The binder covers a mostly helical face of a bacterial plasmid stabilization protein, where a hydrophobic patch lies between a short strand and a rim of polar, largely acidic side chains. Every structure and effect described here is a prediction, and none rests on a binding measurement.

Target sequence: MKNGYKVFWTQNALDELSRTIEYLENNFTEKELKKLAQKLEDTIEVISKSPTIYPNADSKKIYKAIILKFNTLYYRIKDNNIEILSFFSNRQNPGKRKI

Starting minibinder, 94 residues: NKLFSRLYLFAVQMFNYAVEAGDPTEETIEILIKIAERLLRIAKRRLKKEKKEKKEKKDDDDDDEEIKELKKFIKKFKQLKKKMKKELKKILNQ

Co-folded model of the target and the binder:
């Protein structure tokens, strides 16, 4: 078996990422986007190789990794895949989280 | 300093994984197009800034190479967006 999980993003997670990129474009410089891209790439690589390394969220089936203080990446292990459920803005109320 | 290379590969990976999931929705592809459009806009803004700085300072070697790199990734983002629009048309024509 290949050592590494295939990572895919749900529609919700992609929408949240799109909104985060829009927010950064409108409010910050490309330096912040560079930091986001680097941190996401590094974190997803870690998740794909060691998916249980980050702590669970409120559920034992869902994991969370904090991205640059601004966002939390929520994911689950589904079969031999990693499903990114949410790229949640920490500026939002937790009750709006869709995981 | 490989910002746009990383952004391009990330966008390609998200698109490929969406298609590989076996049934990308219209909404998923539309969101991916929005992401590609934002990245394209950011690359174009950086290109405009680099061209302005070249005019104000004579530092041709570094500025010319950065301008070439930015033009390269602007073309790559445009091509990726075309692929995404093709996939969207395929979904809409079902």
């Amino acid at each position: 078996m290949k050592n590494g999980y295939k990572v895919f993003w749900t529609q919700n997670a992609l929408d949240e990422l799109s909104r985060t990129i829009e927010y950064l474009e409108n409010n910050f410089t490309e330096k912040e986007l560079k930091k986001l891209a680097q941190k996401l790439e590094d974190t997803i690589e870690v998740i794909s190789k060691s998916p249980t390394i980050y702590p669970n969220a409120d559920s034992k089936k869902i994991y969370k990794a904090i991205i640059l203080k601004f966002n939390t990446l929520y994911y689950r292990i589904k079969d031999n895949n990693i499903e990114i459920l949410s790229f949640f803005s920490n500026r939002q109320n937790p009750g709006k989280r869709k995981i | 300093n490989k910002l746009f290379s990383r952004l391009y590969l990330f966008a390609v990976q998200m698109f490929n994984y969406a298609v590989e999931a076996g049934d990308p929705t219209e909404e998923t592809i539309e969101i991916l197009i929005k992401i590609a459009e934002r990245l394209l806009r950011i690359a174009k803004r950086r290109l405009k800034k680099e061209k302005k700085e070249k005019k104000e300072k004579k530092d041709d070697d570094d500025d010319d190479e950065e301008i070439k790199e930015l033009k390269k990734f602007i073309k790559k983002f445009k091509q990726l967006k075309k692929k995404m629009k093709k996939e969207l048309k395929k979904i809409l024509n079902q």

Two binder helices make most of the contacts. Helix 1 sets L3, L7, F10 and M14 along a surface that includes target W9, L14, L17, L33, A37 and L40. Helix 2 runs from target Q11 toward E22, E25 and E30, which it meets with arginines. Each variant is built on the best design so far, called the reference, and is compared with it.

L7N, in helix 1, is predicted to diminish binding sharply. Binder L7 rests on target L33 and A37, whereas the asparagine variant cannot be placed on the target with confidence. The two side chains are similar in size, so the likely cost is burying an amide among groups that offer it no hydrogen bonds. The starting design remains the reference.

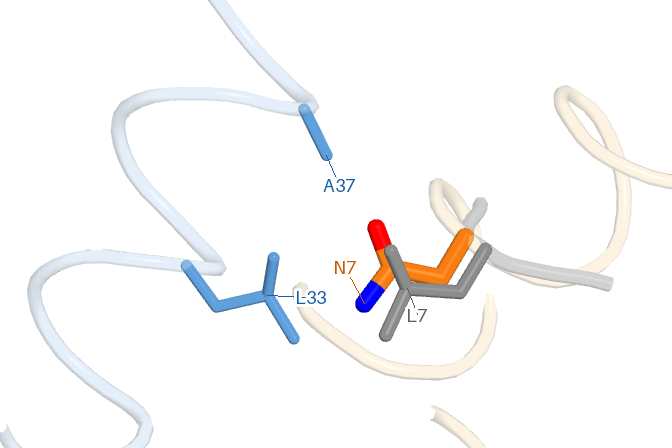
L7N beside target L33 and A37, with the old side chain in gray, the new one in orange and target residues in blue. Here and below, any dashes link polar atoms that lie close in one sampled model; the discussion ignores those that don't recur across predictions.

With I35K, in helix 2, the design is predicted to bind far worse. The isoleucine lies against target S18, and no reliable complex emerges once it is lysine. Target L14, L17 and I21 are close by, which suggests that the charge lands in surroundings too hydrophobic for it. I35 stays.

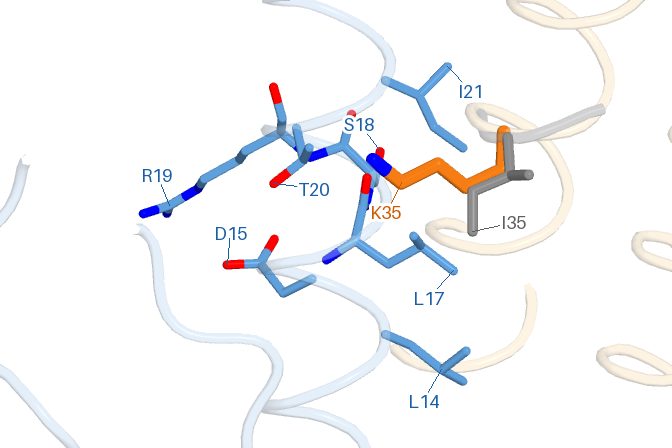
I35K laid onto the reference pose, near target L14, L17, S18 and I21.

I31W, one turn earlier, is computed to be highly unfavorable. Binder I31 fits against target L14 and D15, but the tryptophan variant has no well-defined binding mode. Both residues are hydrophobic, so the bulk of the indole is the more plausible problem. The swap is dropped.

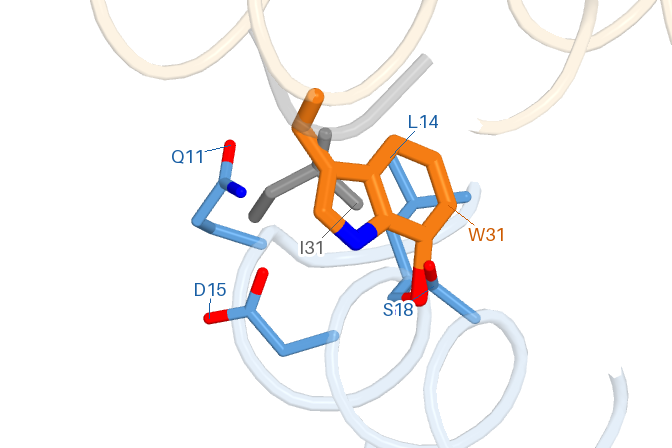
I31W with target Q11, L14, D15 and S18.

R45M, toward the far end of helix 2, is predicted to boost binding. The arginine forms a salt bridge with target E25, while the methionine lies against target F28 instead. Binder R41 also pairs with E25, so the swap may trade a redundant ion pair for a useful contact between a flexible nonpolar chain and an aromatic ring. This variant becomes the reference.

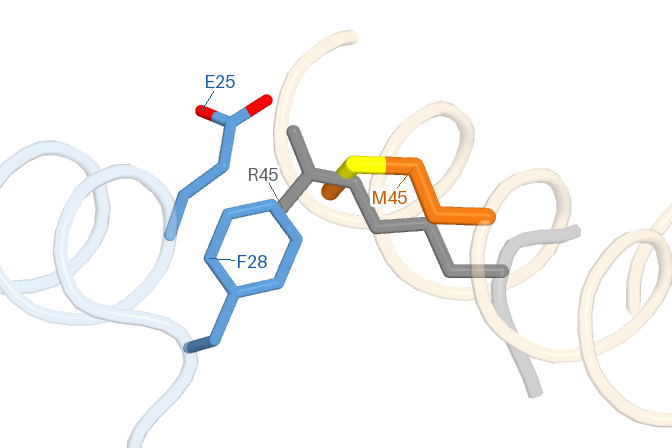
R45M with target E25 and F28.

The variant combining N1R at the N-terminus with L7T and A21V in helix 1 is expected to be a much weaker binder. In the reference, N1 has no lasting partner, L7 touches target L33 and A37, and A21 touches target F8. The variant finds no dependable placement and is set aside. A polar residue at position 7 is again a suspect, though the three swaps cannot be separated.

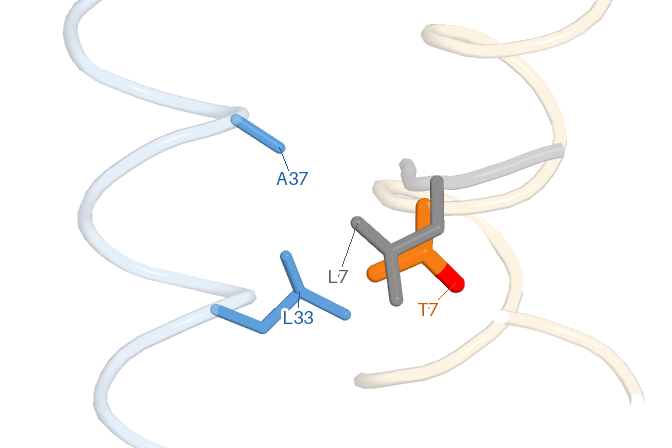
L7T with target L33 and A37.

N1L on its own is predicted to be severely damaging. Neither asparagine nor leucine holds a steady target contact at this terminal position. Elsewhere, binder F10 and M14 both lose target W9, while binder R6 gains target Q38. Looser packing around the tryptophan could account for the loss, but the contacts do not explain how so distant a swap causes it. N1 is retained.

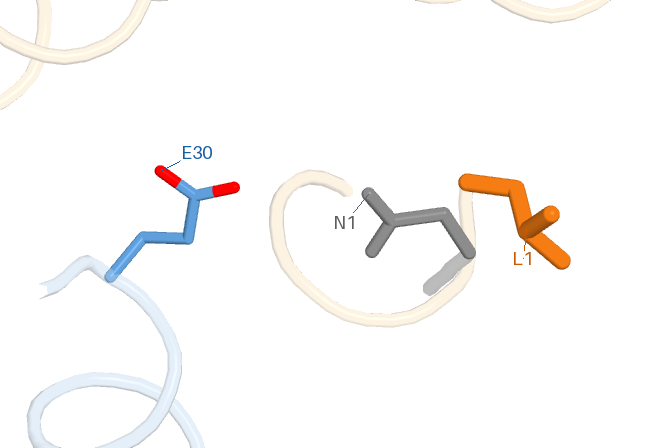
N1L with target E30.

Together, Y17P and E20R in helix 1 and R46S in helix 2 are predicted to diminish binding. Binder position 17 shifts from target V7 to F8, and R20 brings a positive charge near target K6, which the glutamate only grazes. S46 keeps a hydrogen bond to target E30 but gives up the arginine's salt bridge. Charge repulsion, the lost ion pair and a proline within a helix may all contribute. The reference stands.

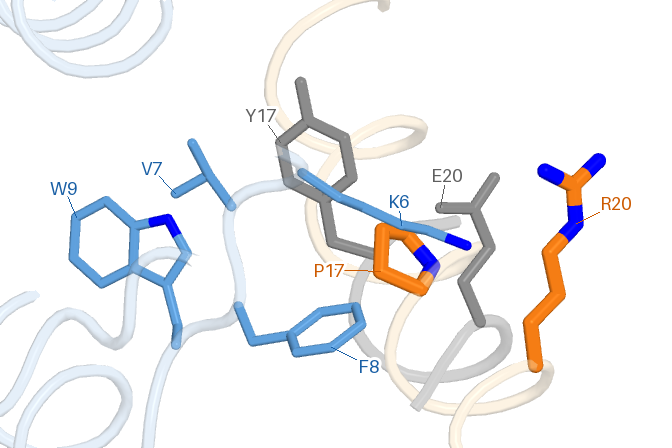
Y17P and E20R with target K6, V7, F8 and W9.

A variant carrying L3P and Y17F in helix 1 and K34Y in helix 2 is predicted to bind far worse. Beforehand, binder L3 sits against target E30, L33 and K34, Y17 touches target V7, and the binder's own K34 just reaches target S18. Afterward, the arrangement is too uncertain to read. Replacing a well-packed leucine with proline is a reasonable but unisolated cause. None of the swaps is kept.

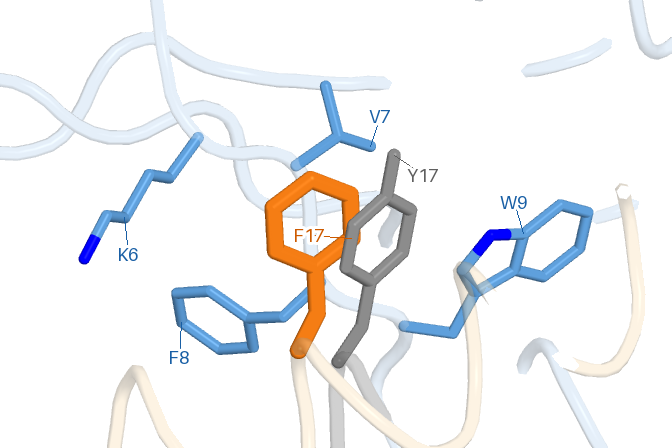
Y17F with target K6, V7, F8 and W9.

R38Q, in the middle of helix 2, is predicted to be advantageous. Glutamine preserves the arginine's hydrogen bonds to the side chain and backbone of target S18 and its packing on I21, but no longer reaches E22. Binder R6 picks up target Q38 and F10 picks up target I44, while M14 loses target L14. The salt bridge to E22 appears dispensable, perhaps because a shorter, neutral chain makes the same hydrogen bonds at a lower cost of shedding water. R38Q joins R45M in the reference.

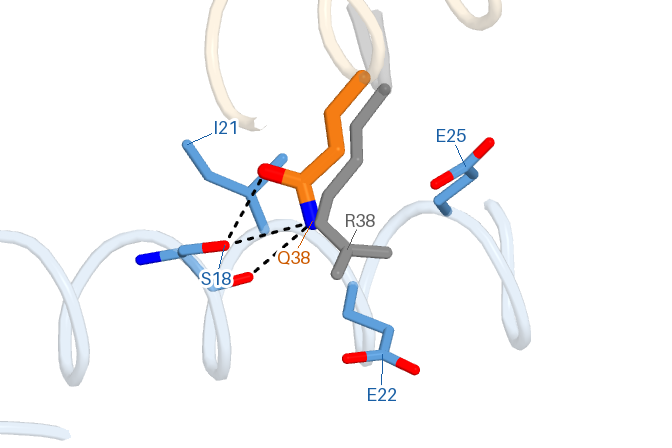
R38Q with target S18, I21, E22 and E25.

M14N, in helix 1, is computed to be strongly unfavorable. The methionine spans target W9 and L17. Asparagine still touches W9 and adds a hydrogen bond to its backbone, but loses L17. Binder L3, R6 and F10 also let go of target L33, Q38 and L40, respectively, although I35 gains target L14. The new hydrogen bond seems a poor exchange for nonpolar coverage at the center of the patch, and M14 stays.

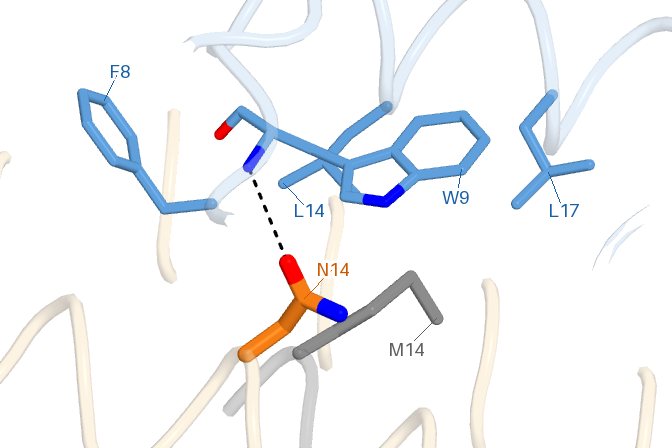
M14N with target F8, W9, L14 and L17.

Combining F10P in helix 1 with T28I and I35M in helix 2 is predicted to diminish binding greatly. In the reference, F10 nestles among target W9, L40 and I44, T28 lightly touches target Q11 and L14, and I35 meets target S18. The variant yields no trustworthy complex and is discarded. Proline both removes the ring and interrupts helical hydrogen bonding, making it the likeliest cause, though the other swaps may share the blame.

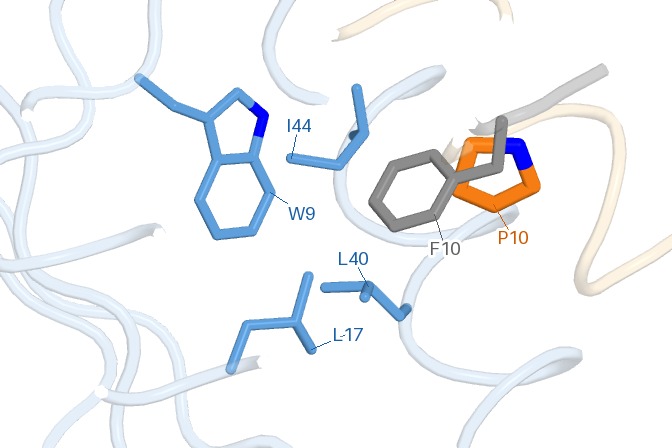
F10P with target W9, L17, L40 and I44.

I42Y, in helix 2, is expected to give a much weaker binder. Isoleucine contacts target E25 and L33, while tyrosine keeps L33 and exchanges E25 for E30. Binder L39 loses target I21, and F10 loses target I44. The larger ring may be propping the helices away from the surface. The reference is unchanged.

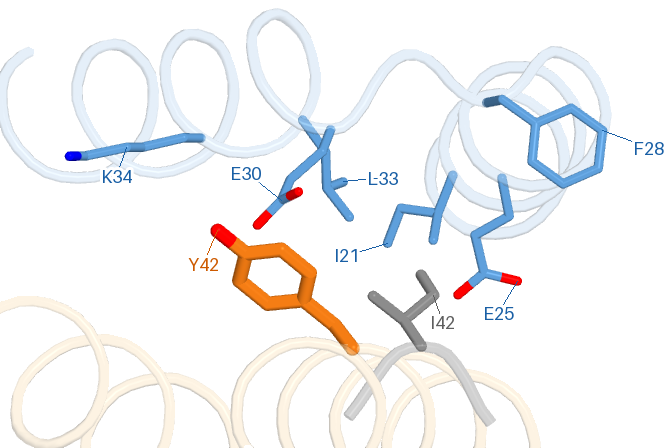
I42Y with target I21, E25, F28, E30, L33 and K34.

The set of A21K in helix 1, T25I in the connecting loop and R41F in helix 2 is predicted to be damaging. The binder adopts a different pose, in which position 21 leaves target F8 and forms salt bridges with target E41, D42 and E45. Position 25 loses its faint contact with target Q11, and position 41 loses its salt bridge to target E25. The new ion pairs apparently do not repay the rearrangement, and the set is not carried forward.

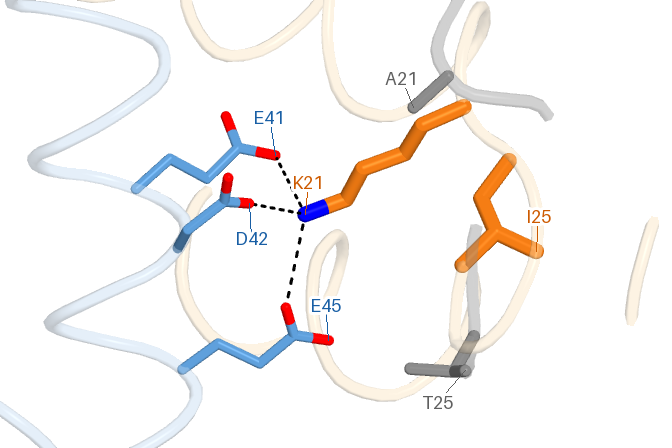
A21K and T25I with target E41, D42 and E45, the old binder laid onto the new pose.

Y17N, in helix 1, is computed to be favorable. Tyrosine leans on target V7 and F8, whereas asparagine touches K6 and F8 and makes a hydrogen bond to the backbone of V7. Binder R6 also gains a hydrogen bond to target Q38. A short amide is well suited to pairing with exposed strand backbone, which probably explains the gain. The reference now includes N17.

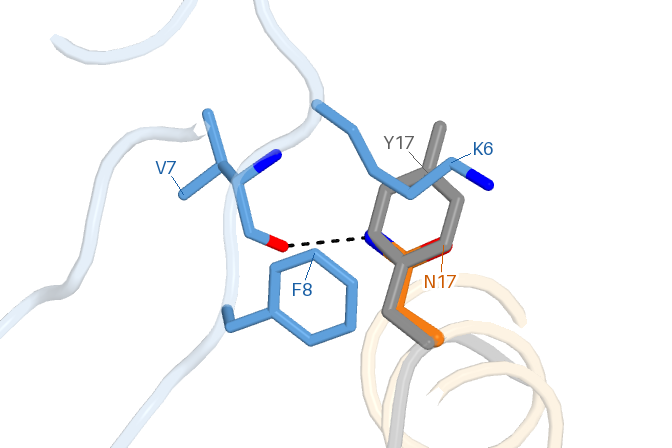
Y17N with target K6, V7 and F8.

With I31T, L32Q and I42L, all in helix 2, the design is predicted to bind better. Binder I31 touches target Q11, L14 and D15, while T31 keeps L14 and hydrogen-bonds to Q11. Q32 rests on target L14 as the leucine does, and L42 retains target E25 but not L33. Binder T28 now settles against target Q11 and L14, with a backbone hydrogen bond to Q11. A closer fit around Q11 may be the benefit, though no single swap can claim it. All three enter the reference.

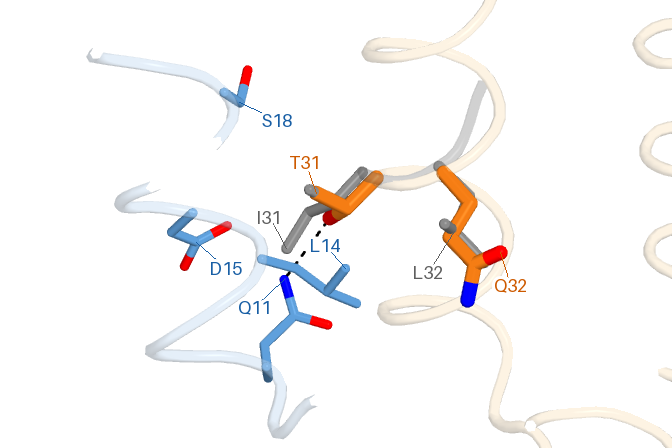
I31T and L32Q with target Q11, L14, D15 and S18.

E27L, near the start of helix 2, is predicted to diminish binding substantially. Glutamate and leucine both touch target Q11, and the only loss is the distant contact between binder L3 and target E30. These contacts do not explain so large an effect. E27 is retained.

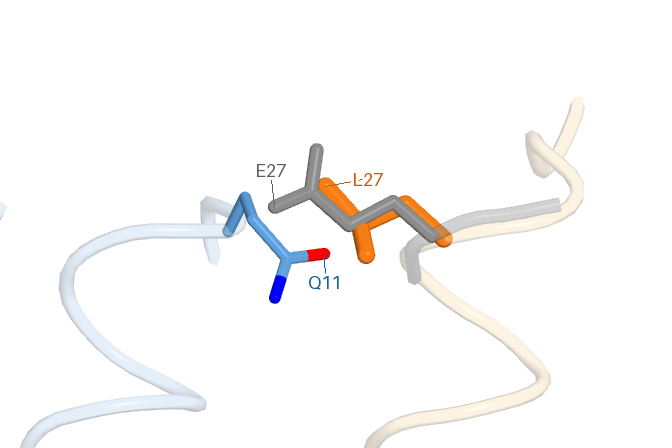
E27L with target Q11.

L3R and A21L in helix 1, together with K34P in helix 2, are computed to be very unfavorable. The reference has L3 against target E30, L33 and K34, A21 against target F8, and binder K34 skimming target S18. The variant has no convincing docked arrangement. A mid-helix proline, an arginine beside the target's lysine and crowding at F8 are all possible reasons. The swaps are dropped.

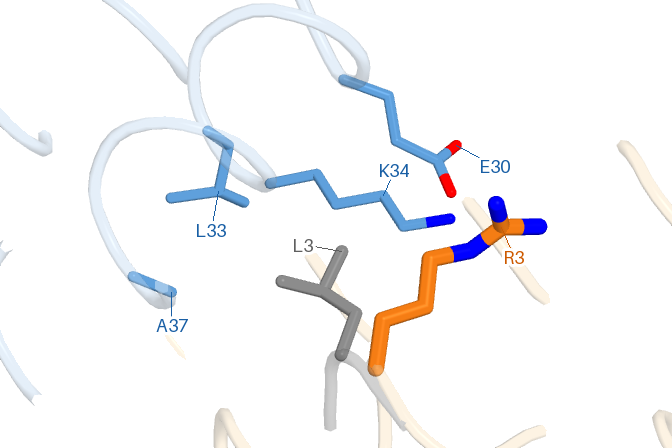
L3R laid onto the reference pose, with target E30, L33, K34 and A37.

The variant with N17V in helix 1 and I35V and Q38T in helix 2 is expected to be a far weaker binder. V17 touches only target K6, giving up F8 and the hydrogen bond to V7. Binder position 35 moves from target L17 and S18 to L14. T38 still touches target S18 but loses the hydrogen bonds there and the contact with I21. The salt bridge from binder E20 to target K6 also goes, as does the packing of R6 on target E41 and T28 on target Q11. Valine cannot supply the amide's hydrogen bond, and the other two replacements probably lack reach. The reference holds.

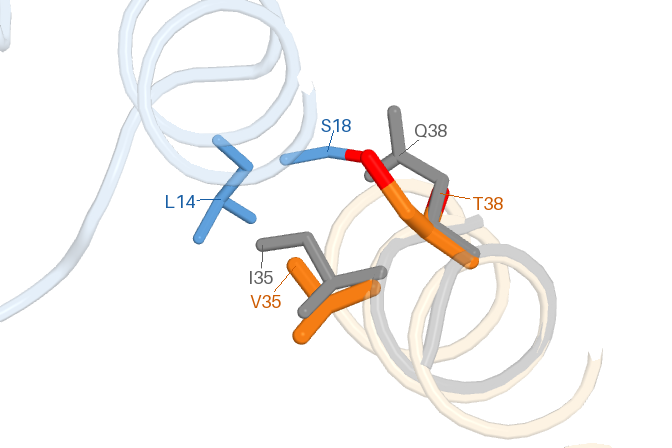
Q38T and I35V with target L14 and S18, the old binder laid onto the new pose.

N16K, in helix 1, is predicted to be tolerated, leaving binding essentially unchanged. Neither side chain engages the target steadily, which fits a position outside the interface. Binder N1 gains a hydrogen bond to target E30 with no evident benefit, and the reference keeps N16.

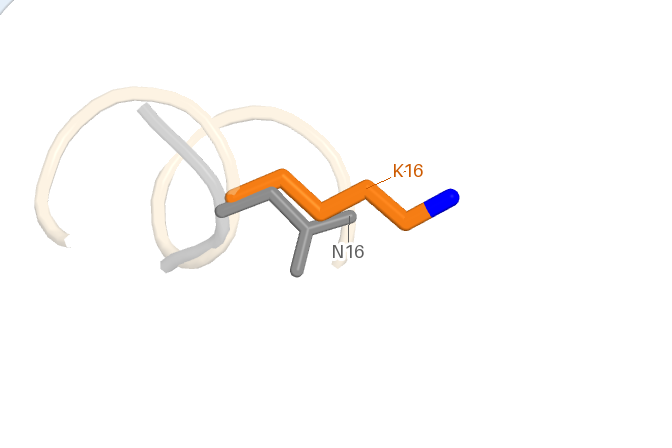
N16K, with no target residue close enough to be drawn.

The best design overall carries Y17N, I31T, L32Q, R38Q, I42L and R45M. It is predicted to bind far better than the starting design, and its interface is modelled with confidence.

Final sequence: NKLFSRLYLFAVQMFNNAVEAGDPTEETIETQIKIAEQLLRLAKMRLKKEKKEKKEKKDDDDDDEEIKELKKFIKKFKQLKKKMKKELKKILNQ

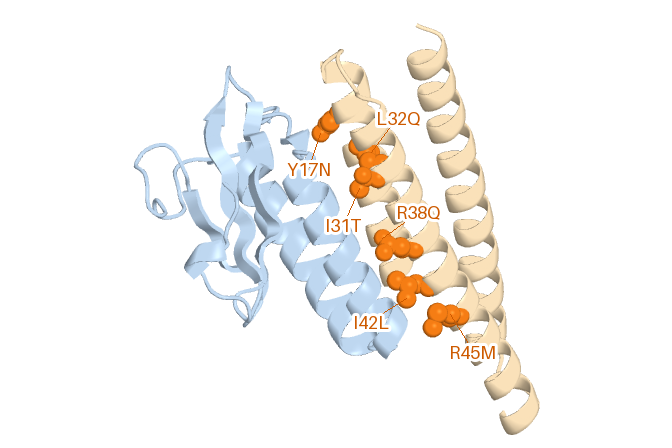
The whole final complex, with the target in pale blue, the binder in pale orange and the side chains that differ from the start as orange spheres.

Against this target, the predictions favor a nonpolar stripe on helix 1, with binder L3, L7, F10 and M14 covering target L33, L40, W9, L14 and L17. Single swaps support this directly at positions 7 and 14, while the evidence for 3 and 10 comes from contacts and combined swaps. On helix 2, they favor isoleucine at 35 against target L17 and S18, an aliphatic residue of moderate size at 42, and methionine at 45 against target F28.

Around that core, the predictions favor neutral hydrogen-bonding side chains: asparagine at 17 for the backbone of target V7, glutamine at 38 for target S18 and, less certainly, threonine at 31 for target Q11. Binder R6, E20, R41 and R46 keep salt bridges to target E41, K6, E25 and E30, respectively, although not every acidic target residue needs an arginine partner. N1 and E27 are both preferred to leucine, for reasons that remain unclear. The changes to avoid are polar or charged groups in the hydrophobic center, large aromatic rings at 31 and 42 and, judging from combined swaps, proline in either interface helix.